User: The target is a conserved protein from Parvibaculaceae, or possibly one domain of it, and the binder is a 79-residue minibinder.

Target: MILPADLPYLRWVLLKLLASQGGGYWAADGSLARGLDAIGFGASMAQVRAGLFWLADVSAAEIKTAGENVSARLTQAGLDVVEGRQLVPGIKKPLHLDLEE

Starting design: MSEEEKEEKKIDLLIDVAIKAPVLRDVGLHEEAERLLKILEKIKRGGGNLEPLTEEEKEEYERLRSLAQEVIEEAKRNQ

Modelled complex:
Amino acid sequence: MILPADLPYLRWVLLKLLASQGGGYWAADGSLARGLDAIGFGASMAQVRAGLFWLADVSAAEIKTAGENVSARLTQAGLDVVEGRQLVPGIKKPLHLDLEE
Amino acid sequence: MSEEEKEEKKIDLLIDVAIKAPVLRDVGLHEEAERLLKILEKIKRGGGNLEPLTEEEKEEYERLRSLAQEVIEEAKRNQ
């Protein structure tokens, strides 16, 4: 679980994970959570889903549900954010990632 | 290159590798996903770049990355 003050960084990292897969790919929330965990940016599934819904509310991502599963894909607006062409209050690029074990 | 740009490159690399392991796992390529995660750990320990990898590890990294990208592209064609 990450702290509330780090939620803007979580949103940015979620967008970056989506962008790394390219446009048109629907990423499952579980796969995004595993990606976050692998880089040491551990968030609960509740935080991952809340981040995705938050991003969808500002049109930076699209959400698709299948039963209880949530999937997301990047929008053009989300791409503009991660590439620095757009600033959205509530999304913040981290200055670094913790690389220690 | 500025220090900020160097850090962005490290973040980009780490994120790219980290999300591709679940992609491989999702299609049943569990051993491949685990090998990619081991490579990710070596990249992390080396400060976020490919320098710590042997040439054999770099070749395996590229193979695994390409395999994951093929899985992604095939999934997009089926949507």

How does the binder sit?

Model: Every structure and outcome here is a computed prediction, untested by experiment. The binder's first helix supplies most of the interface. Its I11, I15 and I19 lie against a surface that includes target W12, L97, L17 and L32, while its E8 and D12 form salt bridges with target K93 and K16. The second helix touches target A38, and the third rests on target Y25.

User: Each step edits the binder, starting from the best design so far. First is I72A, in the third helix, where isoleucine touches target Q21 and Y25. Does it raise, lower or preserve predicted binding?

Model: It lowers it, so I72 stays. Alanine still meets target Y25 but no longer reaches Q21, and binder K76 loses a hydrogen bond to the target backbone. The larger side chain probably fills this space better.

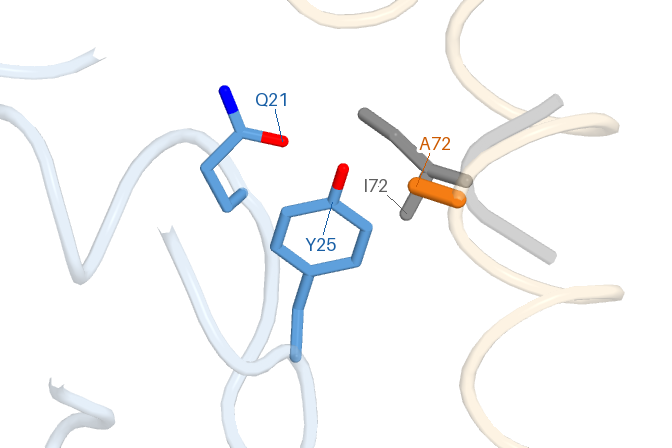
I72A beside target Q21 and Y25, with the old side chain gray, the new one orange and target residues blue. In every panel, a dashed line is a polar contact in that particular model; only those that persist from model to model count as bonds in the text.

User: L50V changes a loop residue with no lasting target contact. Should I expect a boost in binding?

Model: Yes, a boost is predicted, and L50V carries forward. Valine makes no lasting contact either, but the interface adjusts. Among other changes, binder D26 gains a salt bridge with target R34, while binder D16 loses its hydrogen bond to target S20. The benefit seems indirect.

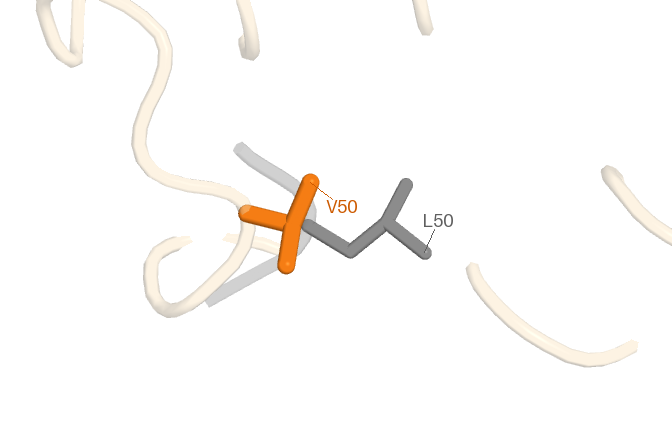
L50V, with the old binder laid onto the new pose and no target residue close enough to draw.

User: Next come E7A and L40F. E7 touches target H96, and L40, in the second helix, touches target I39. Tell me plainly whether the pair helps or harms.

Model: It harms predicted binding and is dropped. Alanine loses target H96, phenylalanine stays against target I39, and binder K44 loses its hydrogen bond to that residue's backbone. Either the shortened side chain or the added bulk could be responsible.

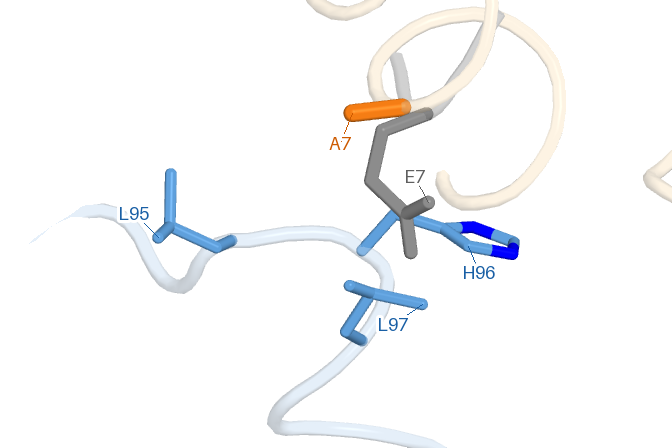
E7A beside target L95, H96 and L97.

User: In the first helix, D12 pairs with target K16 and P22 lies against target G35. With D12T and P22V, is binding stronger or weaker?

Model: Much stronger in the prediction, so both edits are kept. Threonine rests against target K16 and hydrogen-bonds to it, while valine settles on target S31 and R34. Binder D16 and D26 regain hydrogen bonds to target S20 and S31. Replacing proline may relax the helix, though neither edit can be credited alone.

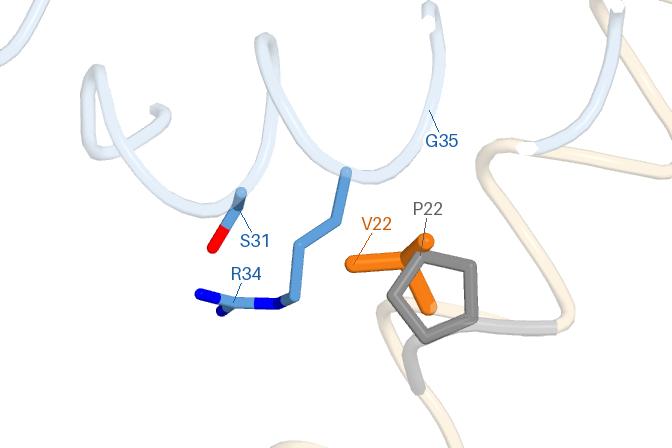
P22V beside target S31, R34 and G35.

User: E4 grazes target K93, while E8 forms a salt bridge with it and touches target W12. Do E4M and E8D raise, lower or preserve binding?

Model: They roughly preserve predicted binding, and the best design so far stands. Methionine finds no steady partner. Aspartate gives up target W12 but keeps the salt bridge, suggesting that charge matters more than length here.

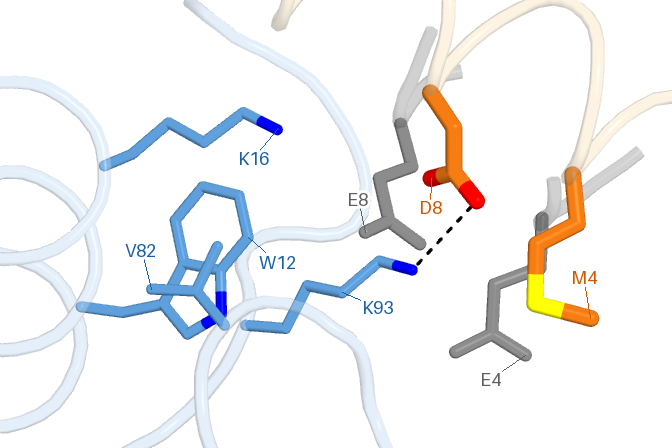
E8D and E4M with target W12, K16, V82 and K93.

User: Then take E4W and A18Y. E4 brushes target K93, and A18 only just reaches target G35, A38 and I39. Should I expect a boost?

Model: No, expect a steep decline, and both are discarded. No reliable pose emerges, so the new contacts are unknown. Tyrosine may be too large where the first helix passes close to the target, but tryptophan could also contribute.

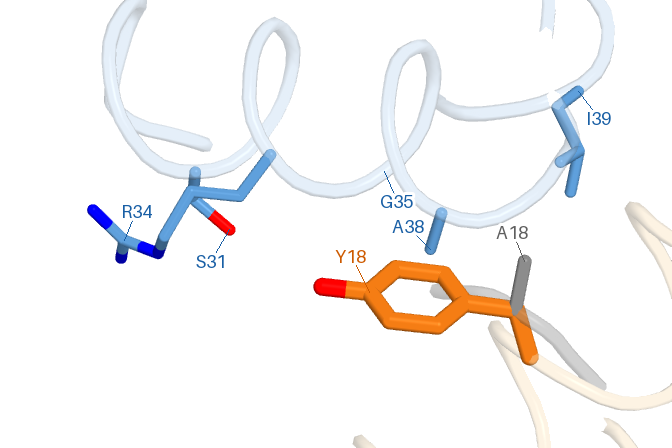
A18Y with target S31, R34, G35, A38 and I39.

User: Do E8P and K20N help or harm? E8 contacts target W12 and K93, and K20 skims target S20.

Model: They harm predicted binding badly and are not kept. Neither new residue holds a target contact. Binder I11 also loses target W12, and binder T12 its hydrogen bond to target K16. Proline removes the charge and probably distorts the helix, making it the likelier cause.

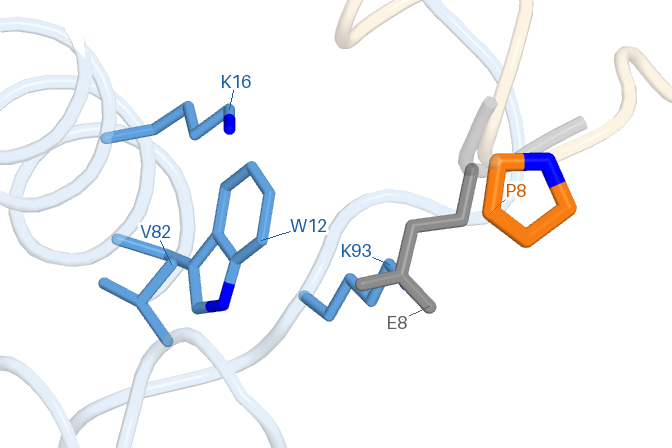
E8P beside target W12, K16, V82 and K93.

User: V22 sits on target S31 and R34, and the loop residue G48 lightly touches target L99. Is the variant with V22L and G48W stronger or weaker?

Model: Far weaker, as modelled, so V22 and G48 stay. The binder cannot be placed with confidence. Leucine might crowd the valine's site, or the loop might need glycine's small size and flexibility.

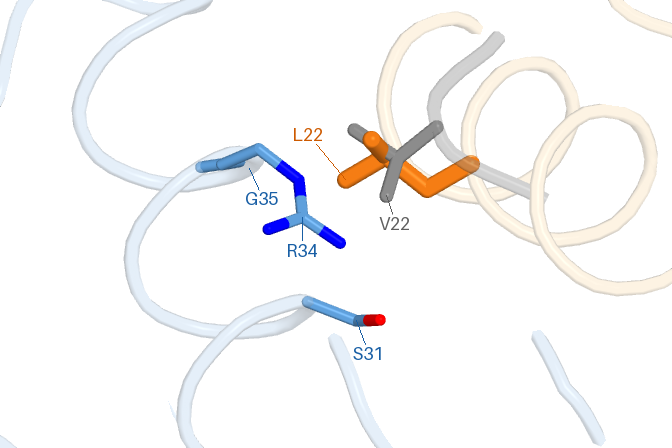
V22L with target S31, R34 and G35.

User: What do I19H and Q79A do to binding? I19 nestles among target L17, Q21 and L32, and Q79, at the binder's end, touches target W26.

Model: They lower predicted binding sharply and are dropped. Histidine hydrogen-bonds to target S20 and Q21 but leaves both leucines, and binder D16 loses its bond to target S20. Alanine merely grazes target G24. The new polar contacts apparently cannot make up for the lost packing.

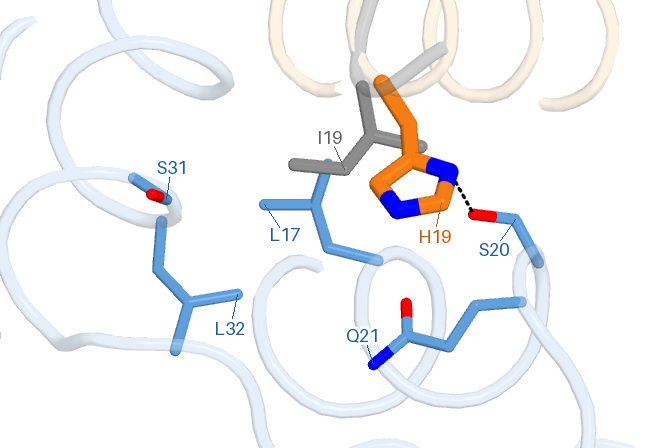
I19H among target L17, S20, Q21, S31 and L32.

User: E7 now makes only glancing contact with target L95, H96 and L97. Is E7P likely to boost binding?

Model: No, a large decline is predicted, so E7 stays. Proline has no steady partner, and binder E8, I11 and T12 lose interactions with target K93, W12 and K16, respectively. Proline lacks the backbone hydrogen that helices use for bonding, so it probably unsettles this whole stretch.

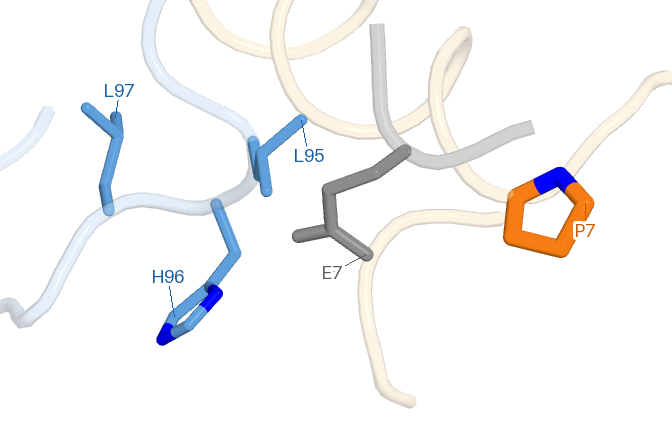
E7P beside target L95, H96 and L97.

User: E7Y changes that same lightly engaged residue, and comes with E8D, where glutamate meets target W12 and K93. Does this help or harm?

Model: Neither, really: predicted binding is about level, and the edits are left out. Tyrosine lies along target P94, L95 and H96 and hydrogen-bonds to the backbone of P94, while aspartate keeps the salt bridge. There seems to be room for a ring, but added contacts need not bring a gain.

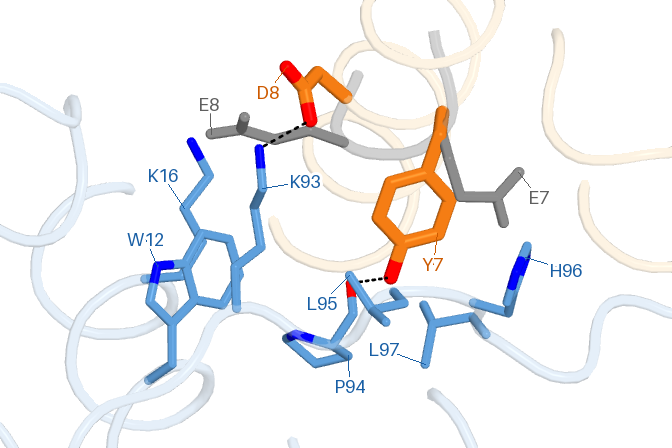
E7Y and E8D with target W12, K16 and K93 through L97.

User: D16 hydrogen-bonds to target S20, which binder K20 just brushes. Stronger or weaker with D16E and K20Y?

Model: Predicted binding is much weaker, and neither is kept. Both new residues only skim target S20, and binder T12 loses its hydrogen bond to target K16. Glutamate preserves the charge but may be too long for aspartate's bond, though tyrosine's share is unknown.

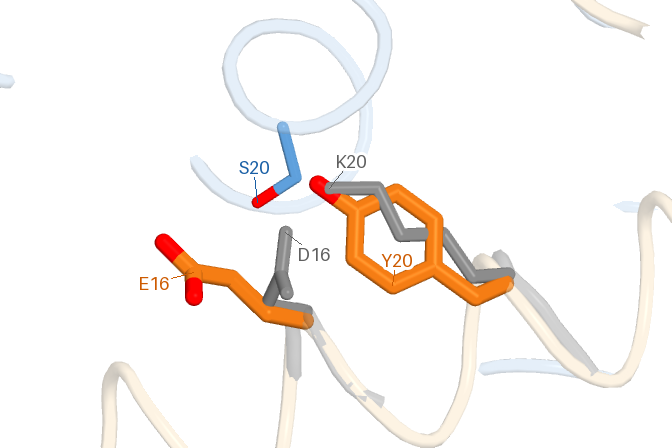
D16E and K20Y beside target S20.

User: D16G replaces the same partner of target S20, and A75Q replaces a third-helix residue resting on target Y25. Does binding rise, fall or hold?

Model: It is predicted to fall a long way, so both are dropped. Glutamine adds a hydrogen bond to target Y25, but glycine loses the one to target S20, and binder K76 leaves target G24. Glycine may also loosen the first helix, and glutamine may crowd the third.

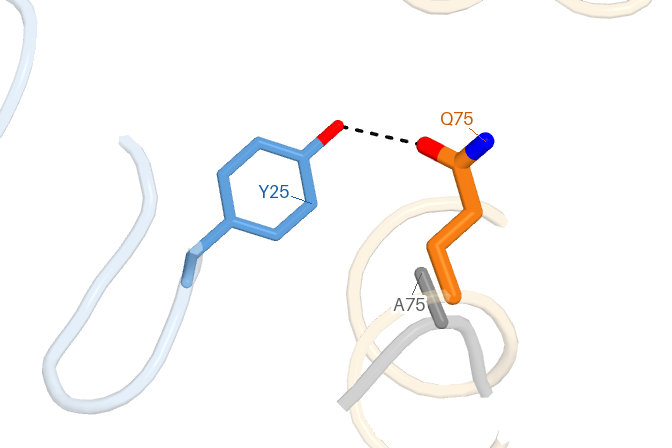
A75Q beside target Y25.

User: I11 touches target W12 and L97, while K58, in the third helix, has no steady target contact. Should I expect a boost from I11M and K58R?

Model: Yes, a boost is predicted, and both join the best design so far. Methionine keeps those partners and adds target K93, P94 and H96, and binder L14 regains target L97. Arginine makes no lasting contact. Methionine's flexible reach is the likelier explanation, although the edits are not separated.

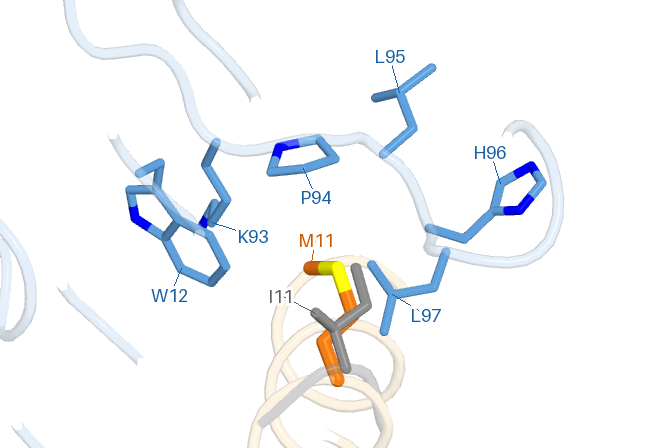
I11M among target W12 and K93 through L97.

User: Do K9A and V27A help or harm? Both change first-helix residues without a regular target partner.

Model: Neither, by the prediction, so they are not adopted. The alanines also stay out of contact, which suggests that these side chains contribute little to the interface.

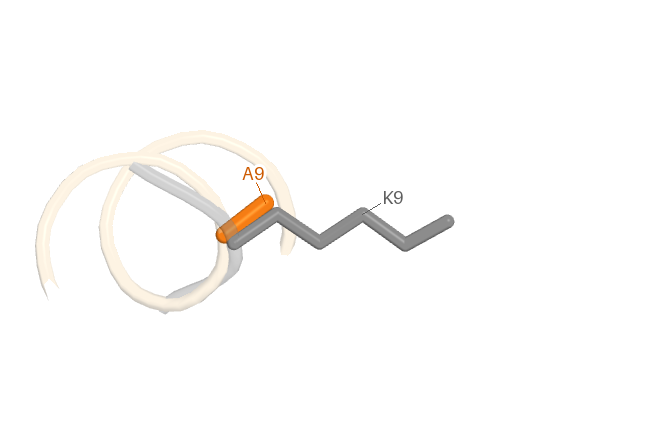
K9A, with no target residue close enough to draw.

User: K6, also in the first helix, has no lasting target contact. Is K6R stronger or weaker?

Model: About equal in predicted binding, so K6 stays. Arginine keeps the positive charge and finds no partner either, which probably explains the lack of change.

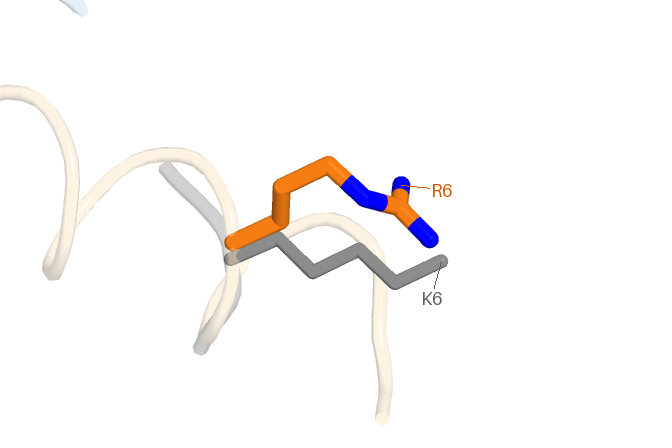
K6R, with no target residue near enough to show.

User: E4 now forms a salt bridge with target K93, and I72 still touches target Q21 and Y25. Do E4R and I72L raise, lower or preserve binding?

Model: They lower predicted binding and are discarded. Arginine puts a positive charge near target K93, and binder M11 loses target W12. Leucine keeps isoleucine's partners. Repulsion is a plausible cause, but leucine's different shape may matter too.

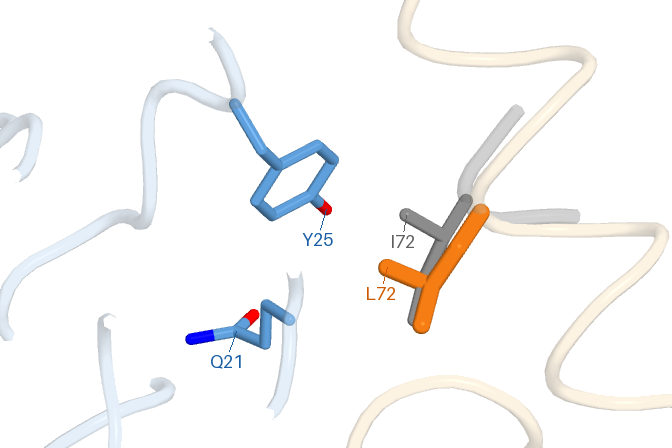
I72L beside target Q21 and Y25.

User: Should K6R combined with S66A, in the third helix, boost binding? Neither original residue steadily touches the target.

Model: No, expect essentially no change, and the best design so far stands. Neither replacement gains a partner. Binder K44 stops resting on target I39, apparently at little cost.

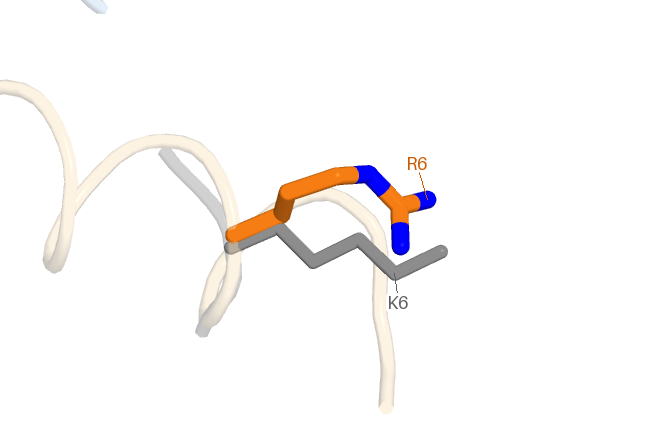
K6R, with no target residue within drawing range.

User: M11 contacts target W12, K93, P94, H96 and L97. K44, in the second helix, touches target I39 and hydrogen-bonds to the backbone of target A38. Do M11W and K44N help or harm?

Model: They harm predicted binding and are dropped. Tryptophan touches target V13 and L97, while asparagine keeps target I39 but loses the hydrogen bond. The binder shifts, gaining some contacts farther along the first helix but losing its salt bridges to target K93. The rigid ring may force that move, or the shorter asparagine may allow it.

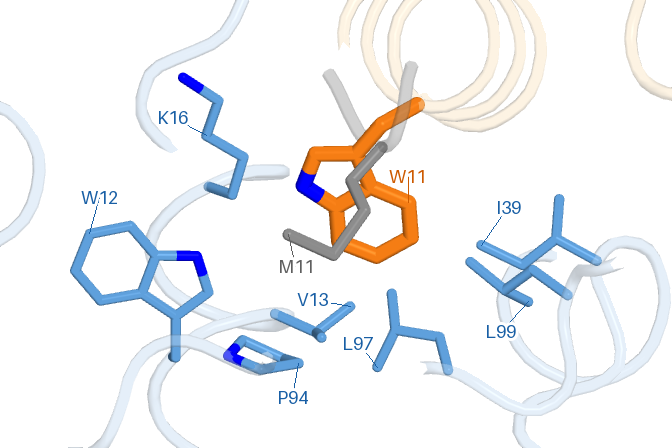
M11W with target W12, V13, K16, I39, P94, L97 and L99.

User: Which design is best overall?

Model: The one carrying L50V, D12T, P22V, I11M and K58R. It is predicted to bind far better than the start, with a confidently modelled interface.

Final design: MSEEEKEEKKMTLLIDVAIKAVVLRDVGLHEEAERLLKILEKIKRGGGNVEPLTEEEREEYERLRSLAQEVIEEAKRNQ

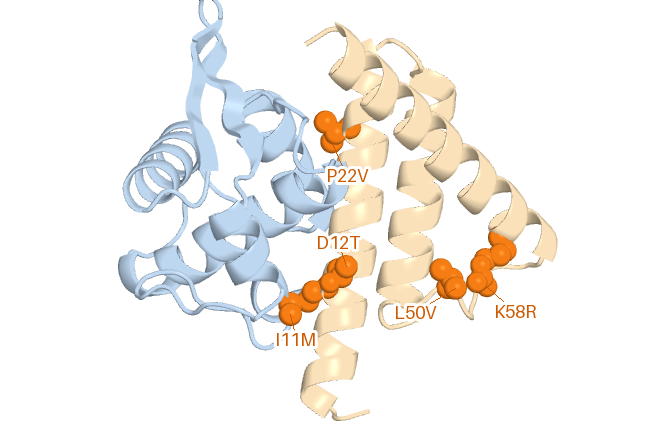
The final complex, with the target pale blue, the binder pale orange and side chains that differ from the start as orange spheres.

User: What does this target want from a binder?

Model: The predictions favor an intact first helix with moderately sized nonpolar side chains: M11 between target W12 and L97, I15 and I19 around target L17, and V22 against target S31 and R34. Alongside these, they favor an acidic residue at binder position 8 for target K93, and hydrogen bonds from binder T12, D16 and D26 to target K16, S20 and S31, respectively. Binder K44 holds the backbone of target A38, and binder I72, A75 and K76 cover target Y25. Valine at loop position 50 appears to help indirectly.

They disfavor proline early in the first helix and alanine at binder position 72. Paired edits suggest, less certainly, avoiding positive charge at position 4, a polar residue at 19, replacements for D16, and extra bulk at 11, 18, 22 or 48.